The target was a YhcG N-terminal domain-containing protein from Paraburkholderia, of which the sequence here may cover a single domain. Its binding site was mostly helical, with an aromatic, hydrophobic patch beside a polar rim rich in positive charge.

Target sequence: MTDLLPNSPDYALWLTSLKLRVEQARQRAALSVNRELIGLYWQIGHDILERQERQGWGAKVIDRLASDLKAAFPDMRSFSPRNLKYMRAFAEA

Starting minibinder, 66 residues: HLSLKEQKKIAIKSLQAQKAAGTLSKQLSRFLDGVEKIDEEDEEEDEEDDVKVLMKFAEILYINNQ

Computed backbone of the complex, before any changes:
């Protein structure tokens, strides 16, 4: 009767295909954003590493940088002091 | 269900086992050493977003060394 019933065989096959296409599109979009952010995190870690080795920046600079980045980008939750240390480890690896 | 903190512990243990068995890449072994040192030195717990970022770094290093 109604073609909107979710349990019809044709609807079920179409829905399965649609879900796959939605998942693939979301994954591709997430991978693109993720790639850019990972590159940024590597650069931040690399910069911290270089300055700590070359210019004698101490461990307290990471706390200050975390505070400054959170203030500048309050919608990003990746700039904790702990995450900055992980970024440094990532760049050093 | 497993919390992100528990997922981190399991992943770290798996990487530690691979390192002890000699099957972990040098790059990922160095990263693991760095993470362990950070976790030893810091009193603060990971937040959910910290663990998400950490797990992504580990994933990328694992894939790049396949």
């Amino acid at each position: 009767m109604t073609d909107l019933l979710p349990n019809s065989p044709d609807y079920a096959l179409w829905l399965t295909s649609l879900k796959l296409r939605v998942e693939q599109a979301r994954q591709r979009a997430a991978l693109s954003v993720n790639r850019e952010l990972i590159g940024l995190y590597w650069q931040i870690g690399h910069d911290i590493l270089e300055r700590q080795e070359r210019q004698g920046w101490g461990a307290k600079v990471i706390d200050r940088l975390a505070s400054d980045l959170k203030a500048a980008f309050p919608d990003m939750r990746s700039f904790s002091p702990r995450n900055l240390k992980y970024m440094r480890a990532f760049a050093e690896a | 269900h497993l919390s992100l903190k528990e997922q981190k512990k399991i992943a770290i243990k798996s990487l530690q086992a691979q390192k002890a068995a000699g099957t972990l890449s040098k790059q990922l072994s160095r990263f693991l050493d760095g993470v362990e040192k950070i976790d030893e030195e810091d009193e603060e717990e990971d937040e959910e977003d910290d663990v998400k970022v950490l797990m992504k770094f580990a994933e990328i290093l694992y894939i790049n060394n396949q």

All structures and all gains or losses in binding came from computation, with none measured in the laboratory. In the starting model, the binder's second and third helices covered the patch around target Y41, Y86 and F90. Acidic residues in and near the loop between these helices faced target R77, R82 and K85. Each mutant was built on the best design so far, called the parent, and its edits were carried forward only if it improved on that parent.

K8→R + D50→K gave a much poorer predicted binder. In the parent, binder K8 on the first helix hydrogen-bonded to target Y86, close to the like charge of R82, while binder D50 on the third helix hydrogen-bonded to target S80 and N83. The mutant could not be placed reliably on the target. Turning an acid into a base beside a positive rim plausibly caused repulsion, although the two edits were not separated.

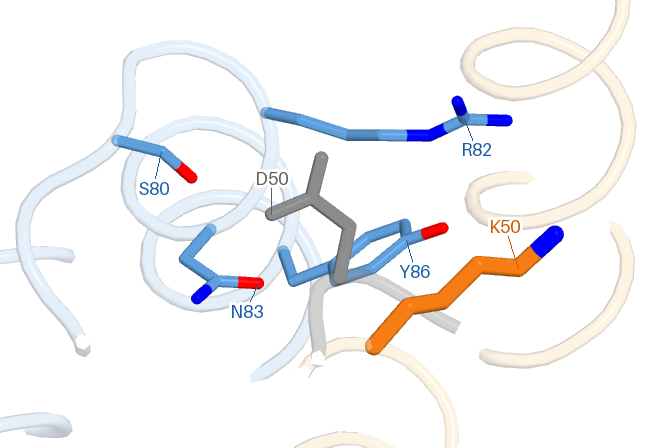
Binder D50→K, with the old side chain in gray, the new one in orange, and target S80, R82, N83 and Y86 in blue. Throughout, dashed lines are the polar contacts of just the one model drawn; some don't hold up in repeat predictions, and the text doesn't count them.

With I38→W + D46→E + D50→H, the design was again a far poorer predicted binder. Binder I38, on the second helix, had rested against target R82, K85 and Y86, and the binder's loop residue D46 had paired with R82 and hydrogen-bonded to Y86. No dependable arrangement emerged. Tryptophan may have fitted badly, and the other edits may have disturbed polar contacts that depend on side-chain length and direction.

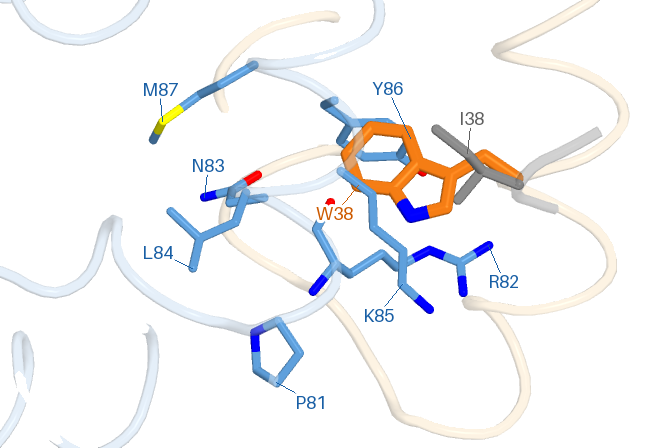
Binder I38→W, overlaid on the parent's pose, beside the target stretch from P81 to M87.

The mutant K8→L + R30→I + F57→L was a poorer predicted binder. Binder R30 had touched target A93, while binder F57, on the third helix, had sat among target I38, Y41, Y86, M87 and F90. The new contacts were uncertain, but leucine would be expected to fill that hollow less fully than a phenyl ring, and at binder position 8 it could offer no side-chain hydrogen bond.

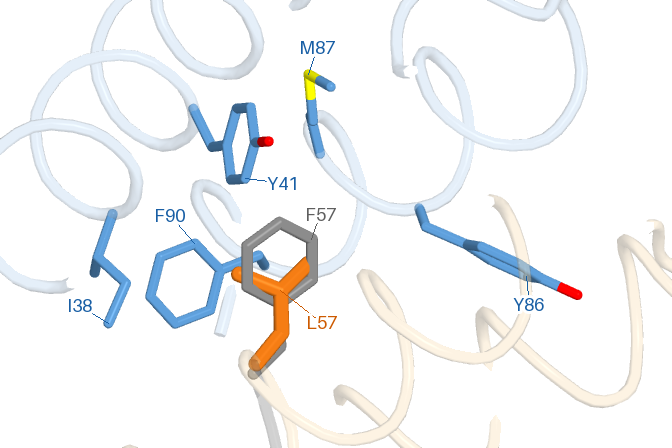
Binder F57→L among target I38, Y41, Y86, M87 and F90.

I38→P + D42→R + L61→V produced a much poorer predicted binder. The binder's loop residue D42 had formed salt bridges with target R82 and K85, and binder L61 had leaned on target F90. The model settled on no clear complex. Each edit carried a possible cost: proline disrupts helices, arginine brought positive charge toward positive partners, and valine has a shorter reach than leucine.

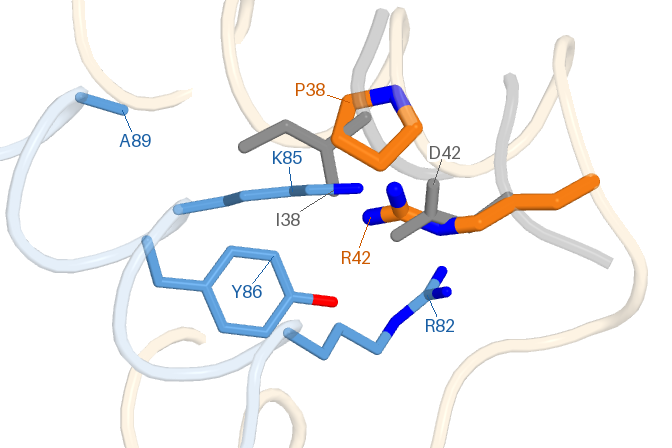
Binder I38→P + D42→R, superimposed on the parent's pose, with target R82, K85, Y86 and A89.

A poorer predicted binder came from F31→I + D42→Y. On the binder's second helix, F31 had covered target A89, F90 and A93, and isoleucine no longer reached A89. Binder Y42 lay against target R82 and K85 without the aspartate's salt bridges. Binder E41 picked up a salt bridge to K85, but binder K8 and E44 lost their hydrogen bonds to the target. The losses apparently outweighed the gains.

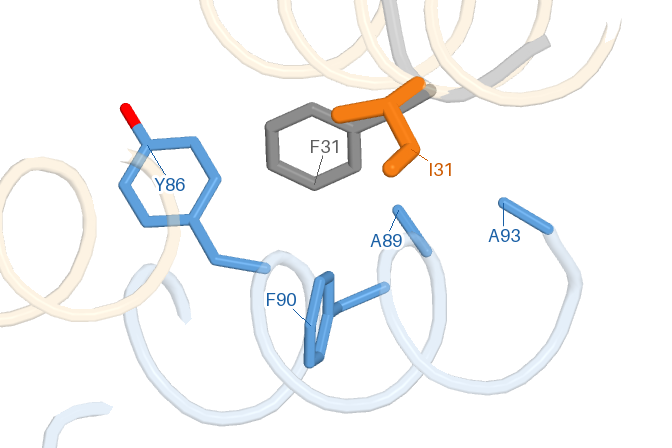
Binder F31→I beside target Y86, A89, F90 and A93.

F31→M + D46→L also made a poorer predicted binder. Its position on the target was unresolved, leaving only the old contacts as a guide. Leucine could not reproduce the salt bridge from binder D46 to target R82 or the hydrogen bond to Y86, and flexible methionine may have covered target A89 and F90 less well than a flat ring.

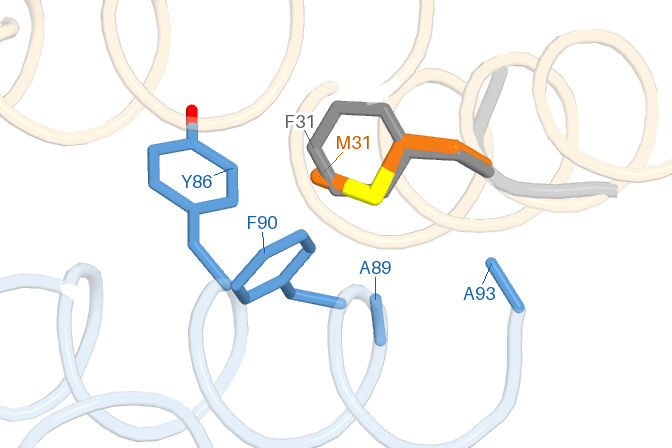
Binder F31→M with target Y86, A89, F90 and A93.

After D49→R + L61→F, the design was a poorer predicted binder than its parent. Binder D49, early in the third helix, had formed a salt bridge with target R77, so the edit probably exchanged attraction for repulsion. The larger ring at binder position 61 might also have crowded target F90, but there was no trustworthy structure in which to check either idea.

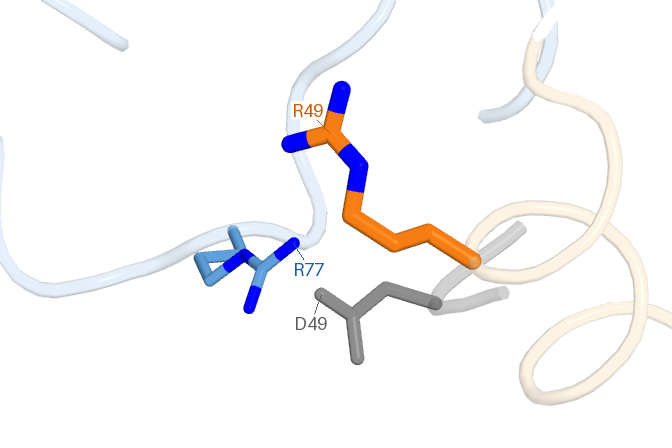
Binder D49→R, laid over the parent's pose, next to target R77.

I38→P + E44→K yielded a far poorer predicted binder. The binder's loop residue E44 had made a backbone hydrogen bond with target R82. Such a bond can survive a side-chain change, but lysine added positive charge near that arginine. Proline at binder position 38, which lacks the amide hydrogen a helix uses, may have distorted the segment facing target K85 and Y86. The mutant's binding geometry remained unclear.

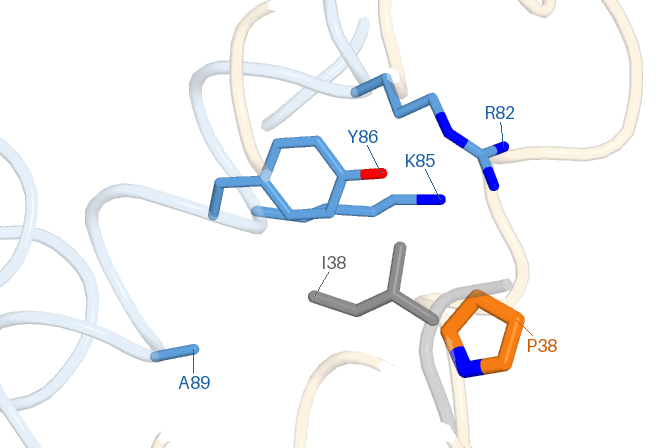
Binder I38→P, overlaid on the parent's pose, near target R82, K85, Y86 and A89.

The pair I38→D + D46→Q was a much poorer predicted binder as well. An acid near target R82 and K85 might seem attractive, but binder I38 had supplied nonpolar packing there, and arginine and lysine have long hydrocarbon stems that suit it. Binder D46 also gave up the charge that had paired with R82. Either loss could have mattered, and no reliable placement was found.

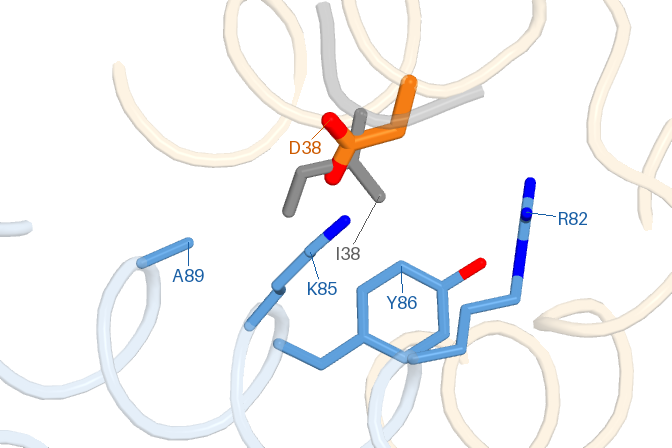
Binder I38→D, set on the parent's pose, with target R82, K85, Y86 and A89.

D50→P + F57→L left the design a poorer predicted binder. Both edits fell on the binder's third helix, removing the carboxylate that had bonded to target S80 and N83 and the ring that had occupied the aromatic patch. Proline may also have altered the start of the helix, though the complex was too uncertain to show it.

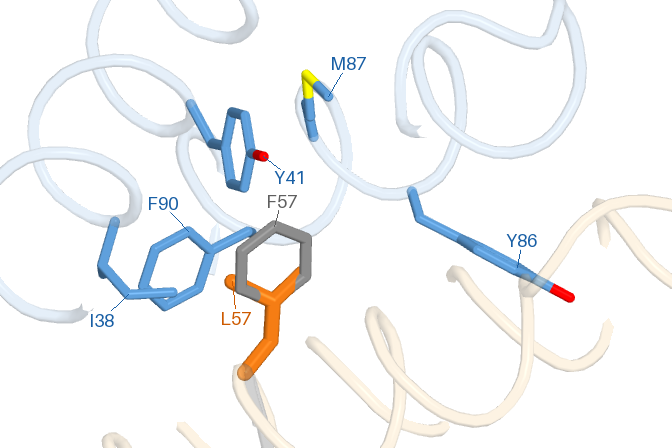
Binder F57→L, superimposed on the parent's pose, among target I38, Y41, Y86, M87 and F90.

K52→V + V53→L + K56→L gave a better predicted binder. On the third helix, binder K52 had held no lasting contact, whereas valine reached target L31. Binder L53 kept the valine's partners, target Y41 and N83. Binder K56 had lain against target N34 and I38, and leucine met V33 and I38. Binder F31 lost target A93, and binder F57 lost target I38. Replacing lysines with nonpolar side chains probably suited this hydrophobic flank, though no single edit could be credited. This mutant became the parent.

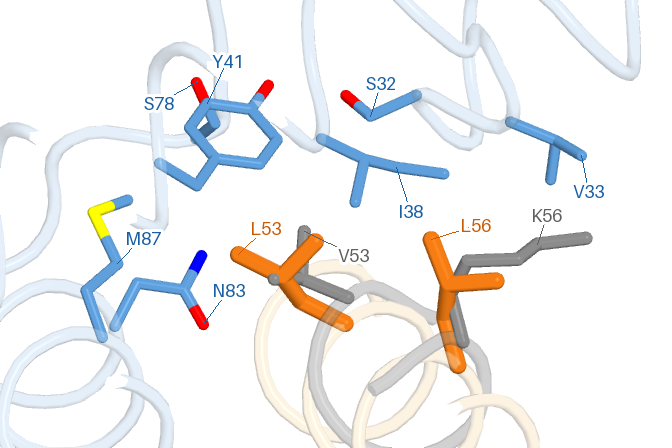
Binder V53→L + K56→L with target residues including V33, I38, Y41 and N83.

On that parent, I38→F + F57→L made a far poorer predicted binder. Binder I38 had still been lodged against target R82, K85 and Y86, and binder F57 against target Y41, Y86, M87 and F90. The mutant had no well-defined placement. Since both replacements were hydrophobic, the result suggested that shape mattered too at one or both positions.

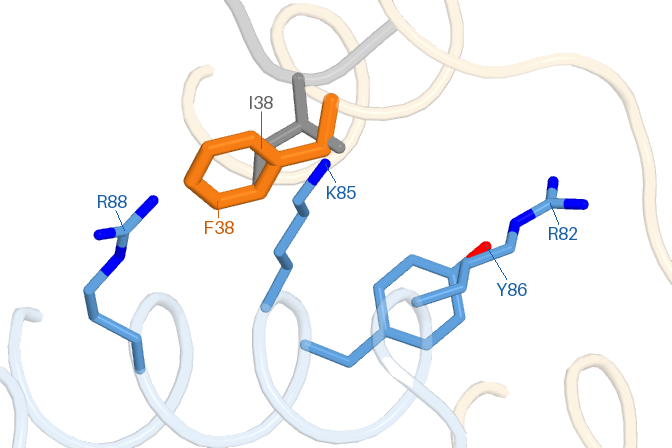
Binder I38→F beside target R82, K85, Y86 and R88.

A much poorer predicted binder resulted from K8→M + Q27→M + F57→H. Binder K8 had hydrogen-bonded to target Y86, and binder Q27, on the second helix, had touched target A93. Methionine could not replace the lysine as a donor, and histidine offered the hydrophobic patch a smaller, more polar ring. These were plausible costs, but the new contacts could not be established.

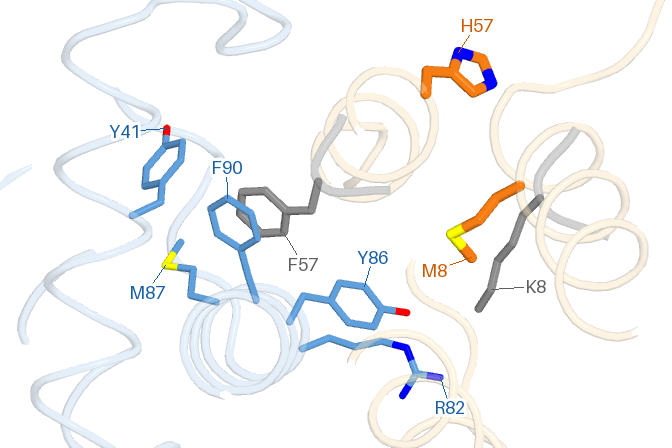
Binder F57→H + K8→M, overlaid on the parent's pose, with target Y41, R82, Y86, M87 and F90.

V35→H + I38→M + E44→D was likewise a far poorer predicted binder. Binder V35 and I38, about a helical turn apart, had both pressed on target Y86. Exchanging these compact, branched side chains may have spoiled the fit around the tyrosine, while the shorter acid at binder position 44 could have changed the loop near target R82. The prediction offered no credible arrangement to distinguish these effects.

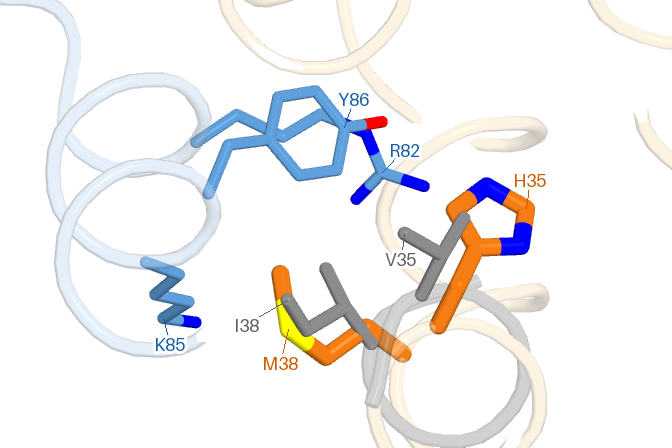
Binder I38→M + V35→H, laid over the parent's pose, near target R82, K85 and Y86.

With H1→N + I60→L, the design became a better predicted binder. Binder position 1 had no consistent target contact before or after. On the third helix, binder I60 had touched target I38 and F90, and leucine kept only F90. The binder also shifted on the target, bringing its V52 against target Y41 and S78. Binder D42 and D46 lost their salt bridges to target R82, though D42 gained a backbone hydrogen bond to it. The local contacts did not explain the gain, which may have come from the new seating. Both edits were carried forward.

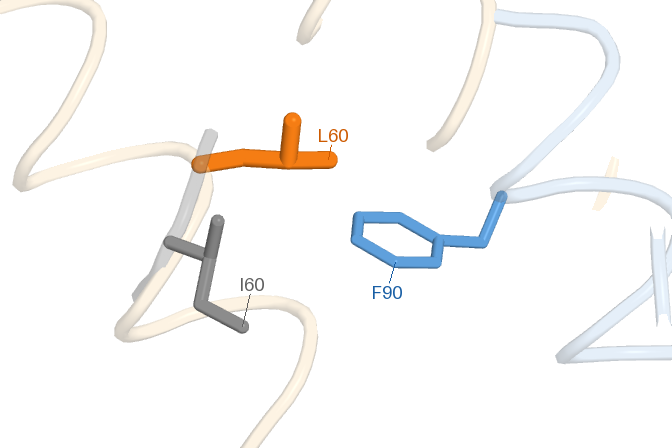
Binder I60→L beside target F90, with the old binder superimposed on the new pose.

A11→L + D42→Q produced a better predicted binder. Binder position 11, on the first helix, made no regular contact with the target in either form. At binder position 42, glutamine gave up a salt bridge to target K85 and the backbone hydrogen bond to R82, and lay against R82 instead. Binder E45 and D49 also gained contact with that arginine, and D49 formed a hydrogen bond to target N83. A closer fit along the rim may have repaid the lost charge, although L11 could have helped within the binder's own fold. The pair joined the parent.

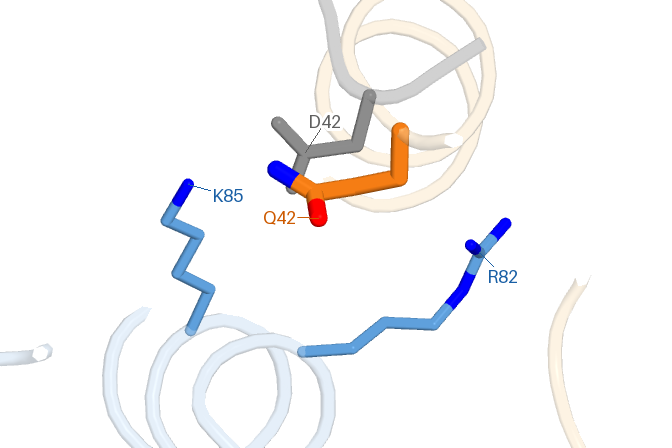
Binder D42→Q with target R82 and K85.

D49→V + L60→I made a much poorer predicted binder. By now binder D49 hydrogen-bonded to target S80 and N83, as binder D50 had at the start. Valine could not do this and touched target R77 and S78 instead, while binder I60 regained target I38 alongside F90. The binder shifted, its V52 leaving target Y41, S78 and N83 and its L53 returning to Y41. This resembled a slide back toward the earlier seating, which either edit might have prompted.

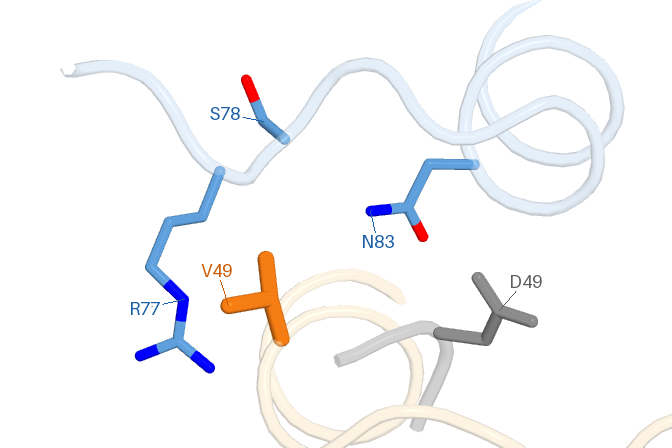
Binder D49→V near target R77, S78 and N83, with the old binder overlaid on the new pose.

The mutant L56→W + E59→Y was a far poorer predicted binder. In the parent, binder L56 had sat among target Y41, Y86 and F90, where binder F57 had begun. Binder E59, a turn farther along, had formed a salt bridge with target R35 and rested on target I38 and F90. Neither new aromatic residue kept a stable contact. Tryptophan was probably too large for the hollow, and tyrosine lacked the charge to pair with R35.

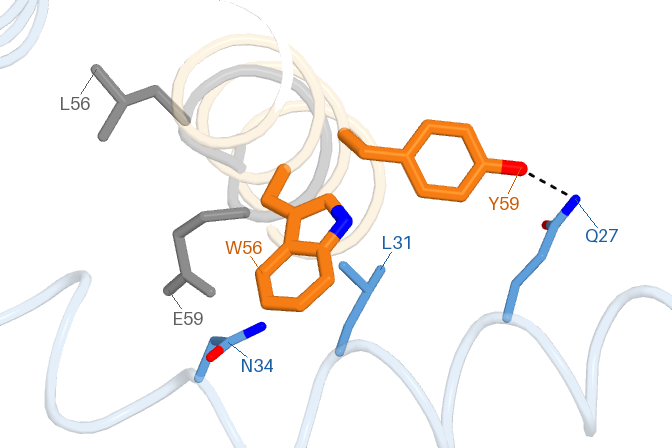
Binder L56→W + E59→Y with target Q27, L31 and N34, the old binder being laid over the new pose.

F31→L + E45→D gave a poorer predicted binder. Leucine at binder position 31 retained the ring's partners, target A89 and F90. The binder's loop residue E45 had lain along target R82 and formed a salt bridge with it, but aspartate, one carbon shorter, only grazed it. Binder E59 also lost contact with target F90. Reduced reach toward R82 was a likely cost, though the smaller residue at position 31 may have contributed.

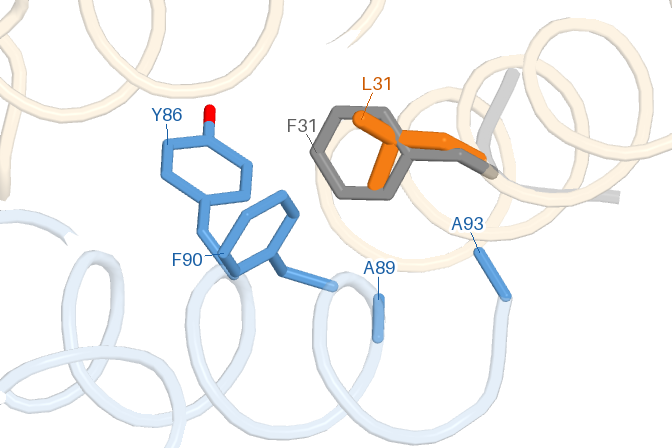
Binder F31→L beside target Y86, A89, F90 and A93.

The best design overall carried H1→N + A11→L + D42→Q + K52→V + V53→L + K56→L + I60→L. It was a far better predicted binder than the starting design, and its interface was modelled with confidence.

Final sequence: NLSLKEQKKILIKSLQAQKAAGTLSKQLSRFLDGVEKIDEEQEEEDEEDDVVLLMLFAELLYINNQ

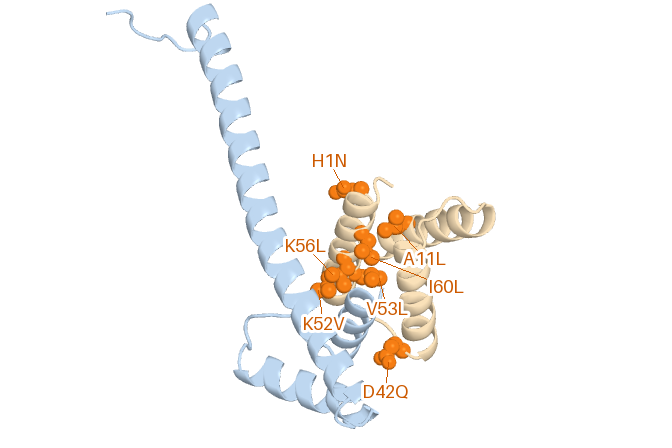
The final complex, with the target in pale blue, the binder in pale orange and side chains that differ from the start as orange spheres.

The predictions favored a binder that covered target Y41, Y86 and F90 with well-fitted nonpolar side chains. On the binder's third helix, these were the moderately sized aliphatic residues V52, L53, L56 and L60. On its second helix, they were an aromatic F31 against target A89 and F90, and branched V35 and I38 against target Y86. Every mutant that replaced binder F31, I38 or F57 was a poorer predicted binder, although each carried other edits and F57 was no longer a contact in the final model.

Along the rim, the predictions favored acids placed to reach a partner: binder D39 and E45 for target R82, D46 for target R77, E59 for target R35, and D49 for hydrogen bonds to target S80 and N83. Neutral glutamine served at binder position 42, so the loop did not need every charge. With the caution that edits were always tested together, the predictions argued against new positive charges facing the rim, prolines in the contacting helices, polar or oversized replacements in the hydrophobic patch, and nonpolar replacements for the acids that hydrogen-bonded to the target.